The target is a bacterial nucleotidyltransferase family protein.

Target sequence: MTQQQLLQTLRHAQKELQANFGIEKIAIFGSYARNQAQEGSDVDIAILQTQKKDYFSRLKAIHYLEKLLNKKVDMGYLDTMRTIIRQQVEKEMIHVE

Starting minibinder: SSEKKYEKVIKVVDKIREQKSDEEAIELVKKLAEDPEFQDEELVEVLEDIIEDYKENPDDFNEDDKEIVVLLKLLLKLLRKKMQ

Predicted starting complex, target first:
């Protein structure tokens, strides 16, 4: 899966993420954002905006995306990341439009 | 498999949220621990991961989530007894 295929798939999923899980804005980071992903690479997603922090709704969103992408998904809130990690994510992240 | 990894815990959480009282939720958890469908080592591992994530990242959990974590801890305790 290429970076562009990932972004296109997530773009199409945006309505479901908002309607069913309250997740309003996301970005990719990590190997897919750096265009260095290999077969077996995890998909790293930052939540940039959400209606509320709801752990089990996020878990459902992870499950939904893992089924859609057929890949392991790590999803976290940008504003609760440790500062050093958040700063690195902000430098490399690509917003899903 | 990873495709089914979260299915059982999501089902547990949904069933807990359907209960109308703490007493009913506790009785549900006791019943789930006796149900062979939920006597699953992958479910135990996911429960352990969620509980650890709560310890490390409590700000990711709202107040309703924290109440659910209490019941998941009970489920984990009961499953460990039943499966051992």
């Amino acid at each position: 899966m290429t970076q562009q295929q990932l972004l296109q798939t997530l773009r199409h999923a945006q309505k479901e993420l908002q309607a069913n899980f309250g997740i309003e804005k996301i970005a990719i980071f990590g190997s897919y954002a750096r265009n260095q992903a290999q077969e077996g690479s995890d998909v790293d997603i930052a939540i940039l905006q959400t209606q509320k922090k709801d752990y089990f709704s996020r878990l459902k969103a992870i499950h939904y995306l893992e089924k859609l992408l057929n890949k392991k998904v790590d999803m976290g809130y940008l504003d609760t990341m440790r500062t050093i990690i958040r700063q690195q994510v902000e430098k490399e992240m690509i917003h899903v439009e | 498999s990873s495709e089914k990894k979260y299915e059982k815990v999501i089902k547990v959480v949904d069933k807990i949220r359907e209960q109308k009282s703490d007493e009913e939720a506790i009785e549900l958890v006791k019943k789930l621990a006796e149900d062979p469908e939920f006597q699953d080592e992958e479910l135990v591992e996911v429960l352990e991961d969620i509980i650890e994530d709560y310890k490390e990242n409590p700000d990711d959990f709202n107040e309703d989530d924290k109440e659910i974590v209490v019941l998941l801890k009970l489920l984990l305790k009961l499953l460990r007894k039943k499966m051992q």

All structures and binding effects here are computed, and would need experiments to confirm them.

Does the E7Q/D14H variant bind more tightly than its parent, the best design so far? No, predicted binding is weaker. The binder's D14 forms a salt bridge with the target's K60, while histidine finds no steady partner. Position 7 only grazes the target's H63 either way, so the lost charge pair is the likelier cause.

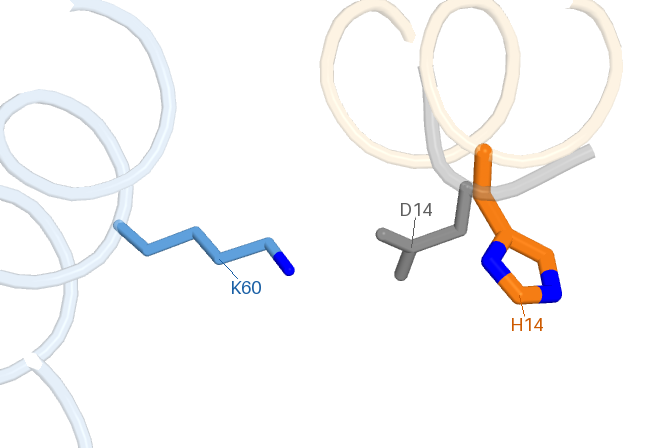
D14H beside the target's K60, with the old side chain in gray, the new one in orange and the target in blue. In every panel, a dashed line is a polar contact in that particular model; only those that persist from model to model count as bonds in the text.

Does binding go down after R17E/F61A/D65I? Yes, it is predicted to fall sharply. E17 trades a salt bridge with the target's D54 for one with K60. Alanine loses F61's packing on the target's Y55, and isoleucine cannot make D65's hydrogen bond to that tyrosine's backbone. Losing both holds on Y55 may explain the drop.

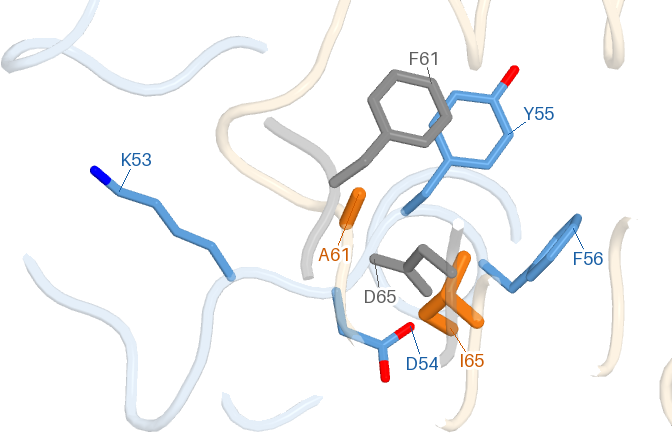
D65I and F61A with the target's K53, D54, Y55 and F56.

True or false: Y6F/E7D boosts affinity. False; computed affinity goes down. Phenylalanine keeps Y6's packing against the target's L59 and H63 and adds K60, while D7 still only brushes H63. The binder's I10 slips off H63, but the contacts offer no clear explanation.

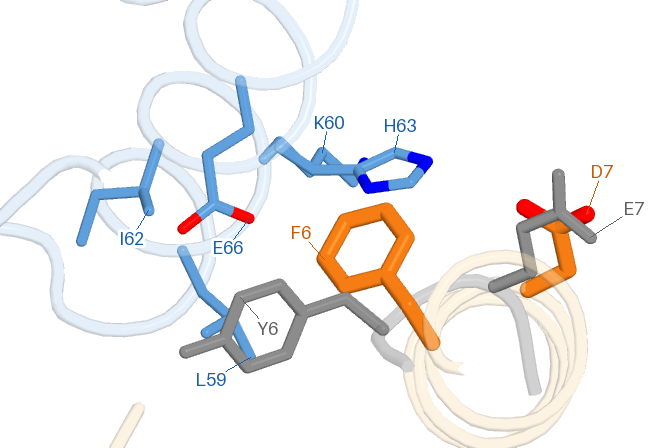
Y6F and E7D with the target's L59, K60, I62, H63 and E66.

What should we expect from Y6T/D53I? Probably much weaker binding. Threonine still reaches the target's L59 and H63. The binder's D53, however, hydrogen-bonds to the target's Y55 and pairs with R58, and isoleucine can do neither. The binder's D60 also lets go of the target's Y77 and T80, suggesting wider disruption.

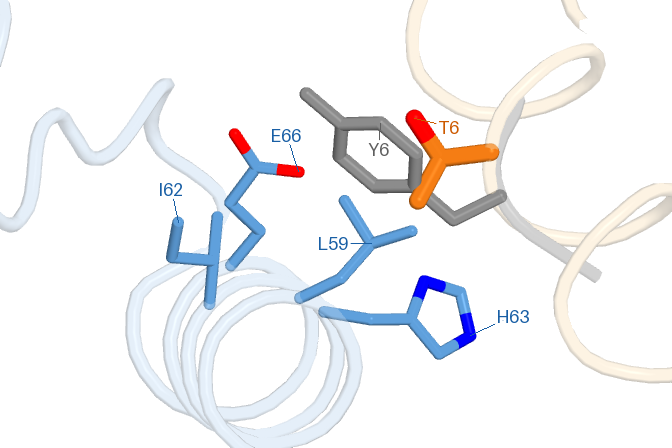
Y6T with the target's L59, I62, H63 and E66.

Does V13I/F61T/D65S leave affinity intact? No, modelled affinity drops. I13 rests on the target's F56 as valine did, and S65 keeps the bond to Y55's backbone while adding one to D54. Threonine, though, loses F61's contact with the target's Y55, which may outweigh that gain.

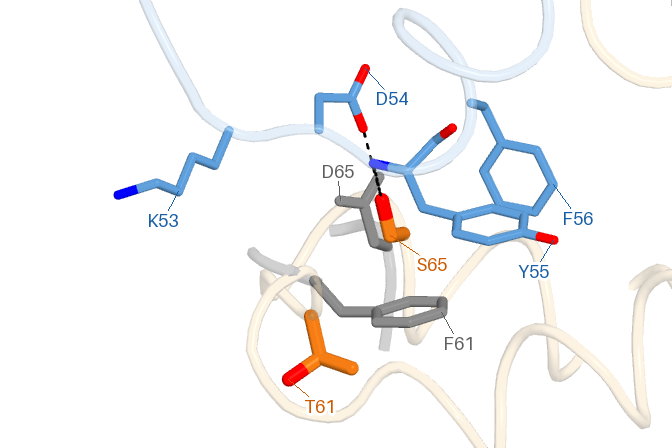
D65S and F61T with the target's K53, D54, Y55 and F56.

How does binding shift, if at all, with E41P/D65N? The prediction shifts upward, and this variant becomes the parent. The binder's D65 puts a negative charge beside the target's D54. Asparagine, similar in shape but neutral, hydrogen-bonds to that aspartate and keeps the bond to Y55's backbone. This is a plausible source of the gain, though P41, which makes no steady target contact, could contribute through the fold.

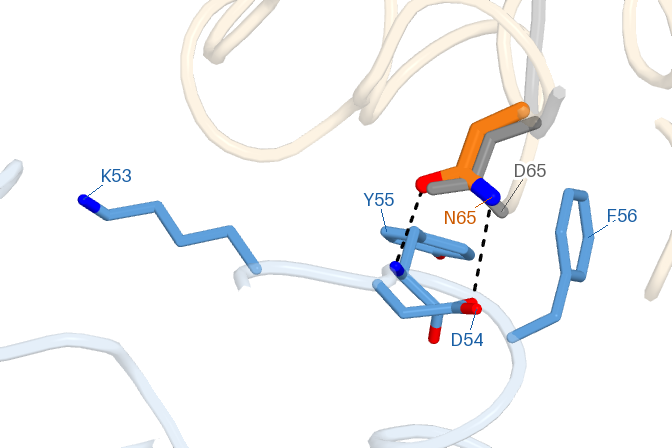
D65N with the target's K53, D54, Y55 and F56.

Is D53W/L72T a tighter binder than the new parent? No, it is predicted to be far weaker. Tryptophan leans on the target's K53 and Y55 but loses D53's hydrogen bond to Y55, and threonine gives up L72's contact with the target's F56. The binder settles differently, losing salt bridges to the target's D54 and R58.

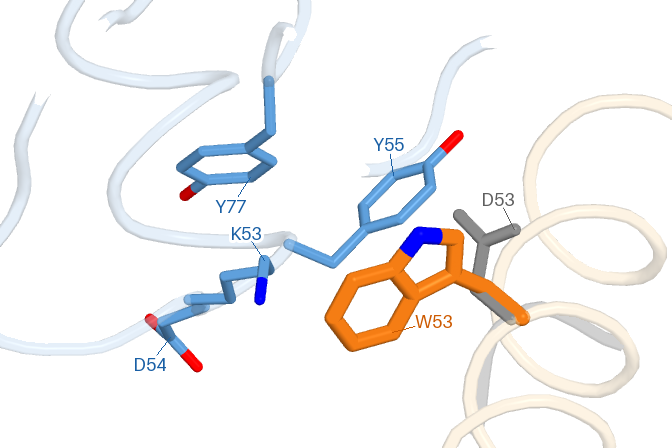
D53W with the target's K53, D54, Y55 and Y77, the parent overlaid on the variant.

Does D53N/D60T/V69I lower binding? Yes, steeply, in the prediction. N53 keeps the hydrogen bond to the target's Y55, though not the packing, and position 69 still just skims F56. T60 stays against the target's Y77 but loses D60's salt bridge with R58 and hydrogen bond to T80, probably the larger cost.

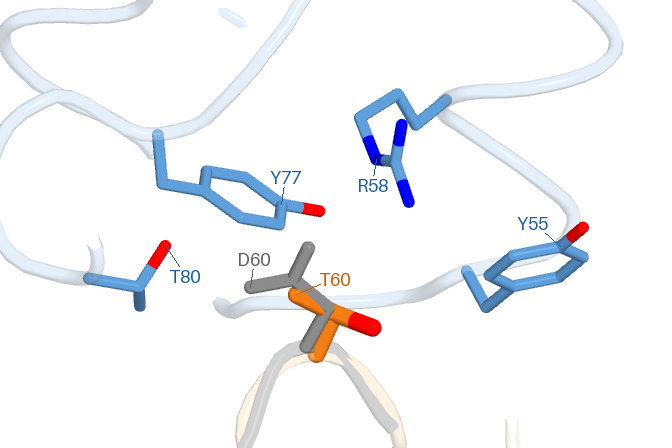
D60T with the target's Y55, R58, Y77 and T80.

True or false: V9L/I68L raises affinity. False; predicted affinity falls. L9 packs against the target's L59, which valine only grazed, and L68 meets the target's F56 as isoleucine did. Nothing in these contacts accounts for the decline.

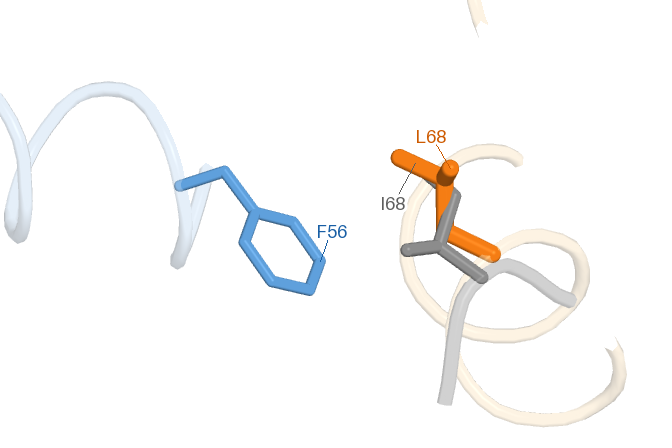
I68L with the target's F56.

What is the likely outcome of N57R/D59E? Improved binding is expected, so both substitutions carry forward. The longer E59 rests on the target's T80, which aspartate hardly reached, and that may help. R57 brings a positive charge near the target's R82, normally unfavorable, so the contacts explain the gain only partly.

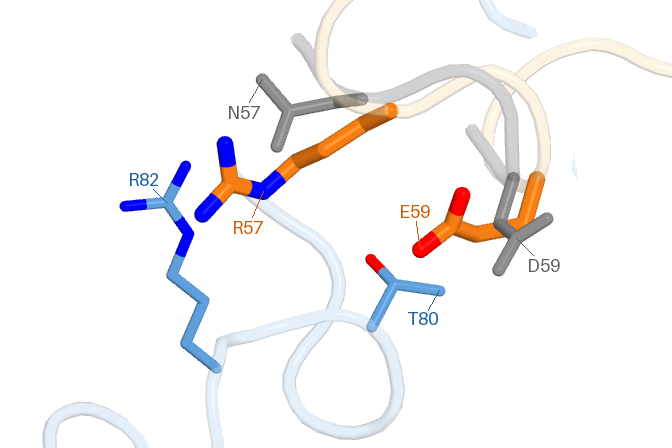
D59E and N57R with the target's T80 and R82.

Does affinity survive Y6Q/E56D/F61A? No, the computed loss is large. Glutamine gives up Y6's packing across the target's L59, I62 and H63. Alanine again loses the target's Y55, D56 loses a faint contact with R82, and the binder shifts position. Removing two aromatic rings probably leaves too little nonpolar contact.

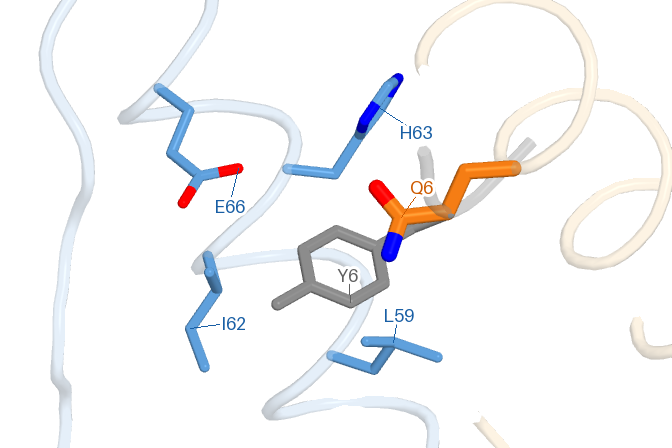
Y6Q with the target's L59, I62, H63 and E66.

Which way does E3K/R17Q/L71N move binding? Upward, by prediction, and it becomes the parent. Q17 gives up a salt bridge with the target's D54 but also removes a positive charge near K60. Position 3 remains peripheral and position 71 has no steady target contact, while the binder's V69 now packs against the target's F56. Less repulsion and closer packing may both help, but no substitution is tested alone.

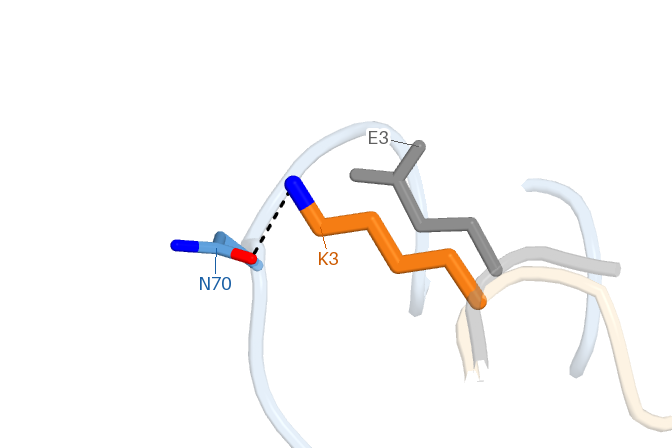
E3K with the target's N70.

Does E59D/F61L/L72K bind more tightly than this parent? No, predicted binding is far weaker, and no reliable bound arrangement emerges. In the parent, these positions rest on the target's T80, Y55 and F56, respectively. Putting charged lysine where leucine meets a nonpolar ring is one plausible problem.

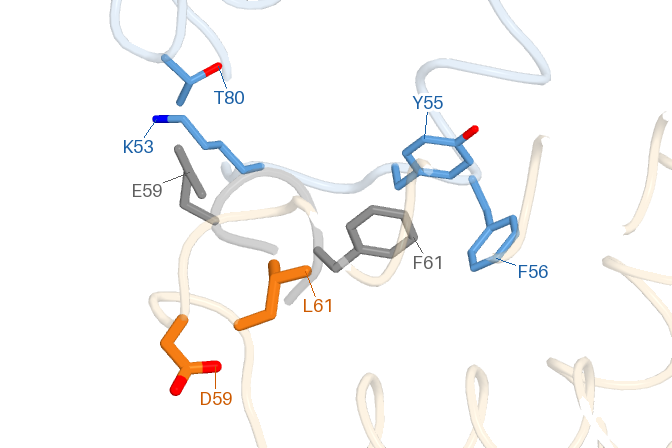
E59D and F61L with the target's K53, Y55, F56 and T80, the variant overlaid on the parent.

Does binding decline with K3L/N62S/N65Q? Yes, the modelled decline is large. Serine loses N62's hydrogen bond to the backbone of the target's K53, and the binder's V69 comes off the target's F56. Q65 keeps asparagine's hydrogen bonds and L3 makes only glancing contacts, so position 62 is a reasonable suspect.

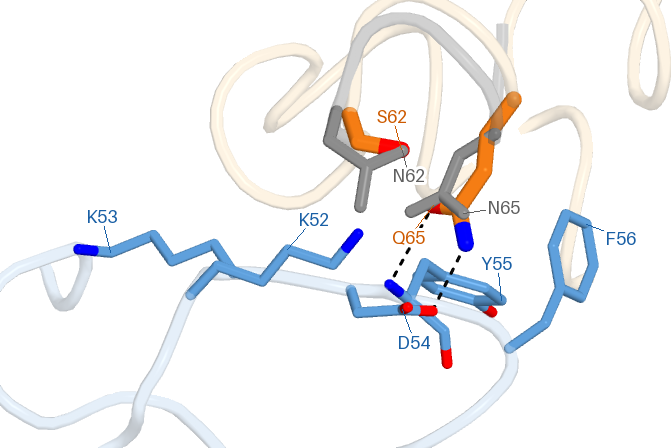
N65Q and N62S with the target's K52, K53, D54, Y55 and F56.

True or false: E7D/F61Y/L72I improves affinity. False; predicted affinity drops a long way. Y61 and I72 still meet the target's Y55 and F56, and D7 even gains a hydrogen bond to H63. But the binder's unchanged D53 loses its hold on Y55, hinting that even conservative substitutions can disturb the fit around this tyrosine.

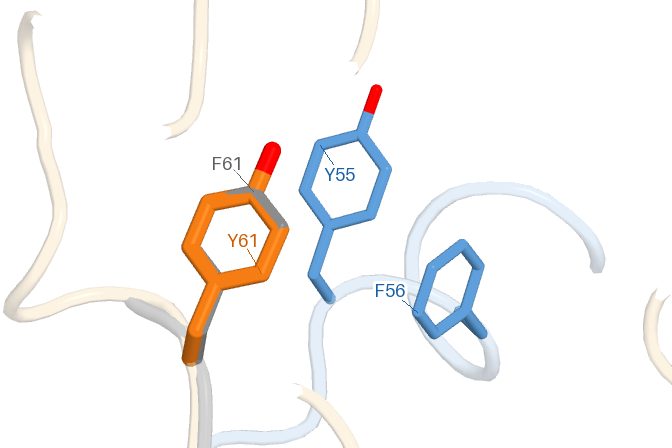
F61Y with the target's Y55 and F56.

What outcome is expected for E56D/F61L? Probably greatly diminished binding. In this parent, E56 forms a salt bridge with the target's R82, which the shorter aspartate loses. Leucine fails to keep F61's packing on the target's Y55, and the binder's D60 loses a backbone hydrogen bond to that residue. Charge and greasiness alone seem insufficient without the right reach and shape.

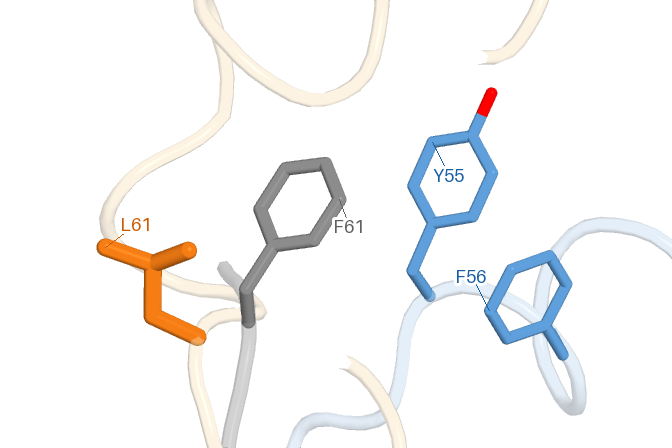
F61L with the target's Y55 and F56.

Is affinity preserved with R57K/N62R/N65M? No, it is predicted to plunge, and the binder cannot be placed with confidence. K57 keeps the positive charge, but the other substitutions remove the asparagines that hydrogen-bond to the target's K53, D54 and Y55. Methionine cannot replace those bonds, and arginine may be unwelcome beside the target's lysines.

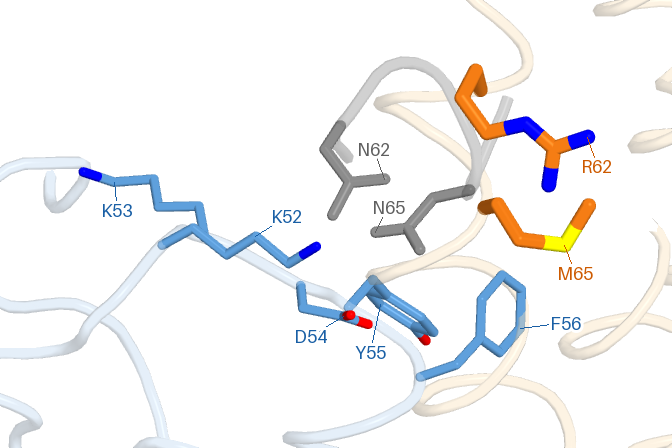
N65M and N62R with the target's K52, K53, D54, Y55 and F56, the variant overlaid on the parent.

How does binding respond to I10F/D53V/E56R? The prediction shifts far downward. F10 adds the target's L59 to I10's contacts with K60 and H63. Valine, however, loses D53's hydrogen bond to the target's Y55, and reversing the charge at position 56 breaks the salt bridge with R82. These polar losses probably outweigh the added packing.

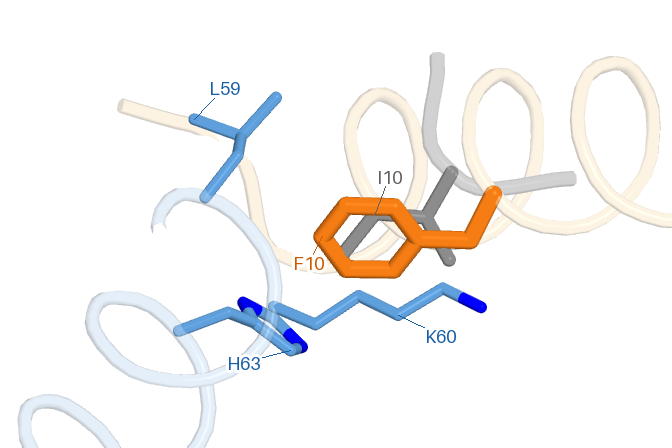
I10F with the target's L59, K60 and H63.

The best design overall is the E3K/R17Q/L71N variant, which also carries E41P/D65N and N57R/D59E. It is predicted to bind far better than the starting minibinder, with a confidently modelled interface.

Final sequence: SSKKKYEKVIKVVDKIQEQKSDEEAIELVKKLAEDPEFQDPELVEVLEDIIEDYKERPEDFNEDNKEIVVNLKLLLKLLRKKMQ

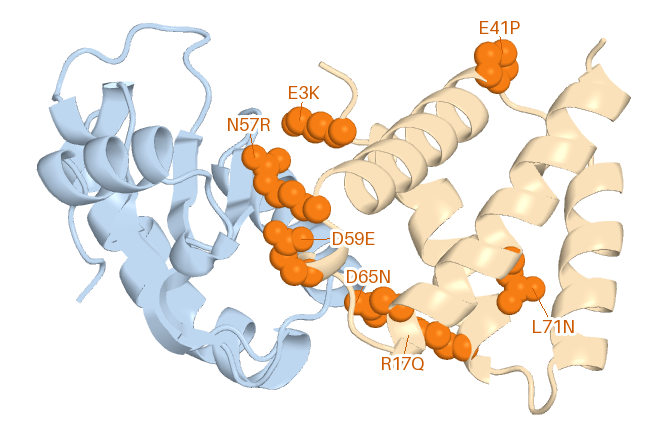
The final complex, with the target in pale blue, the binder in pale orange and side chains that differ from the start as orange spheres.

So what does this target want? The predictions favor a close fit around its Y55 and F56. The binder meets Y55 with phenylalanine at 61, isoleucine at 50 and a hydrogen-bonding aspartate at 53, and surrounds F56 with the aliphatic V13, I50, I68, V69 and L72. The binder's Y6 and I10 extend the packing along the target's helix to H63.

Around that core, the predictions favor acidic binder residues facing the target's basic ones: D14 with K60, E56 with R82, and D60 with R58. Glutamate at 59 reaches the target's T80. Neutral asparagines at 62 and 65 hydrogen-bond to the target's backbone, with N65 also bonding to its D54.

The changes to avoid appear to be removing those acids, placing a negative charge beside the target's D54, and replacing the binder's Y6, D53, F61, N62 or L72, even with similar residues. Every variant altering one of those positions is predicted to bind more weakly, although each carries other substitutions that may share the blame.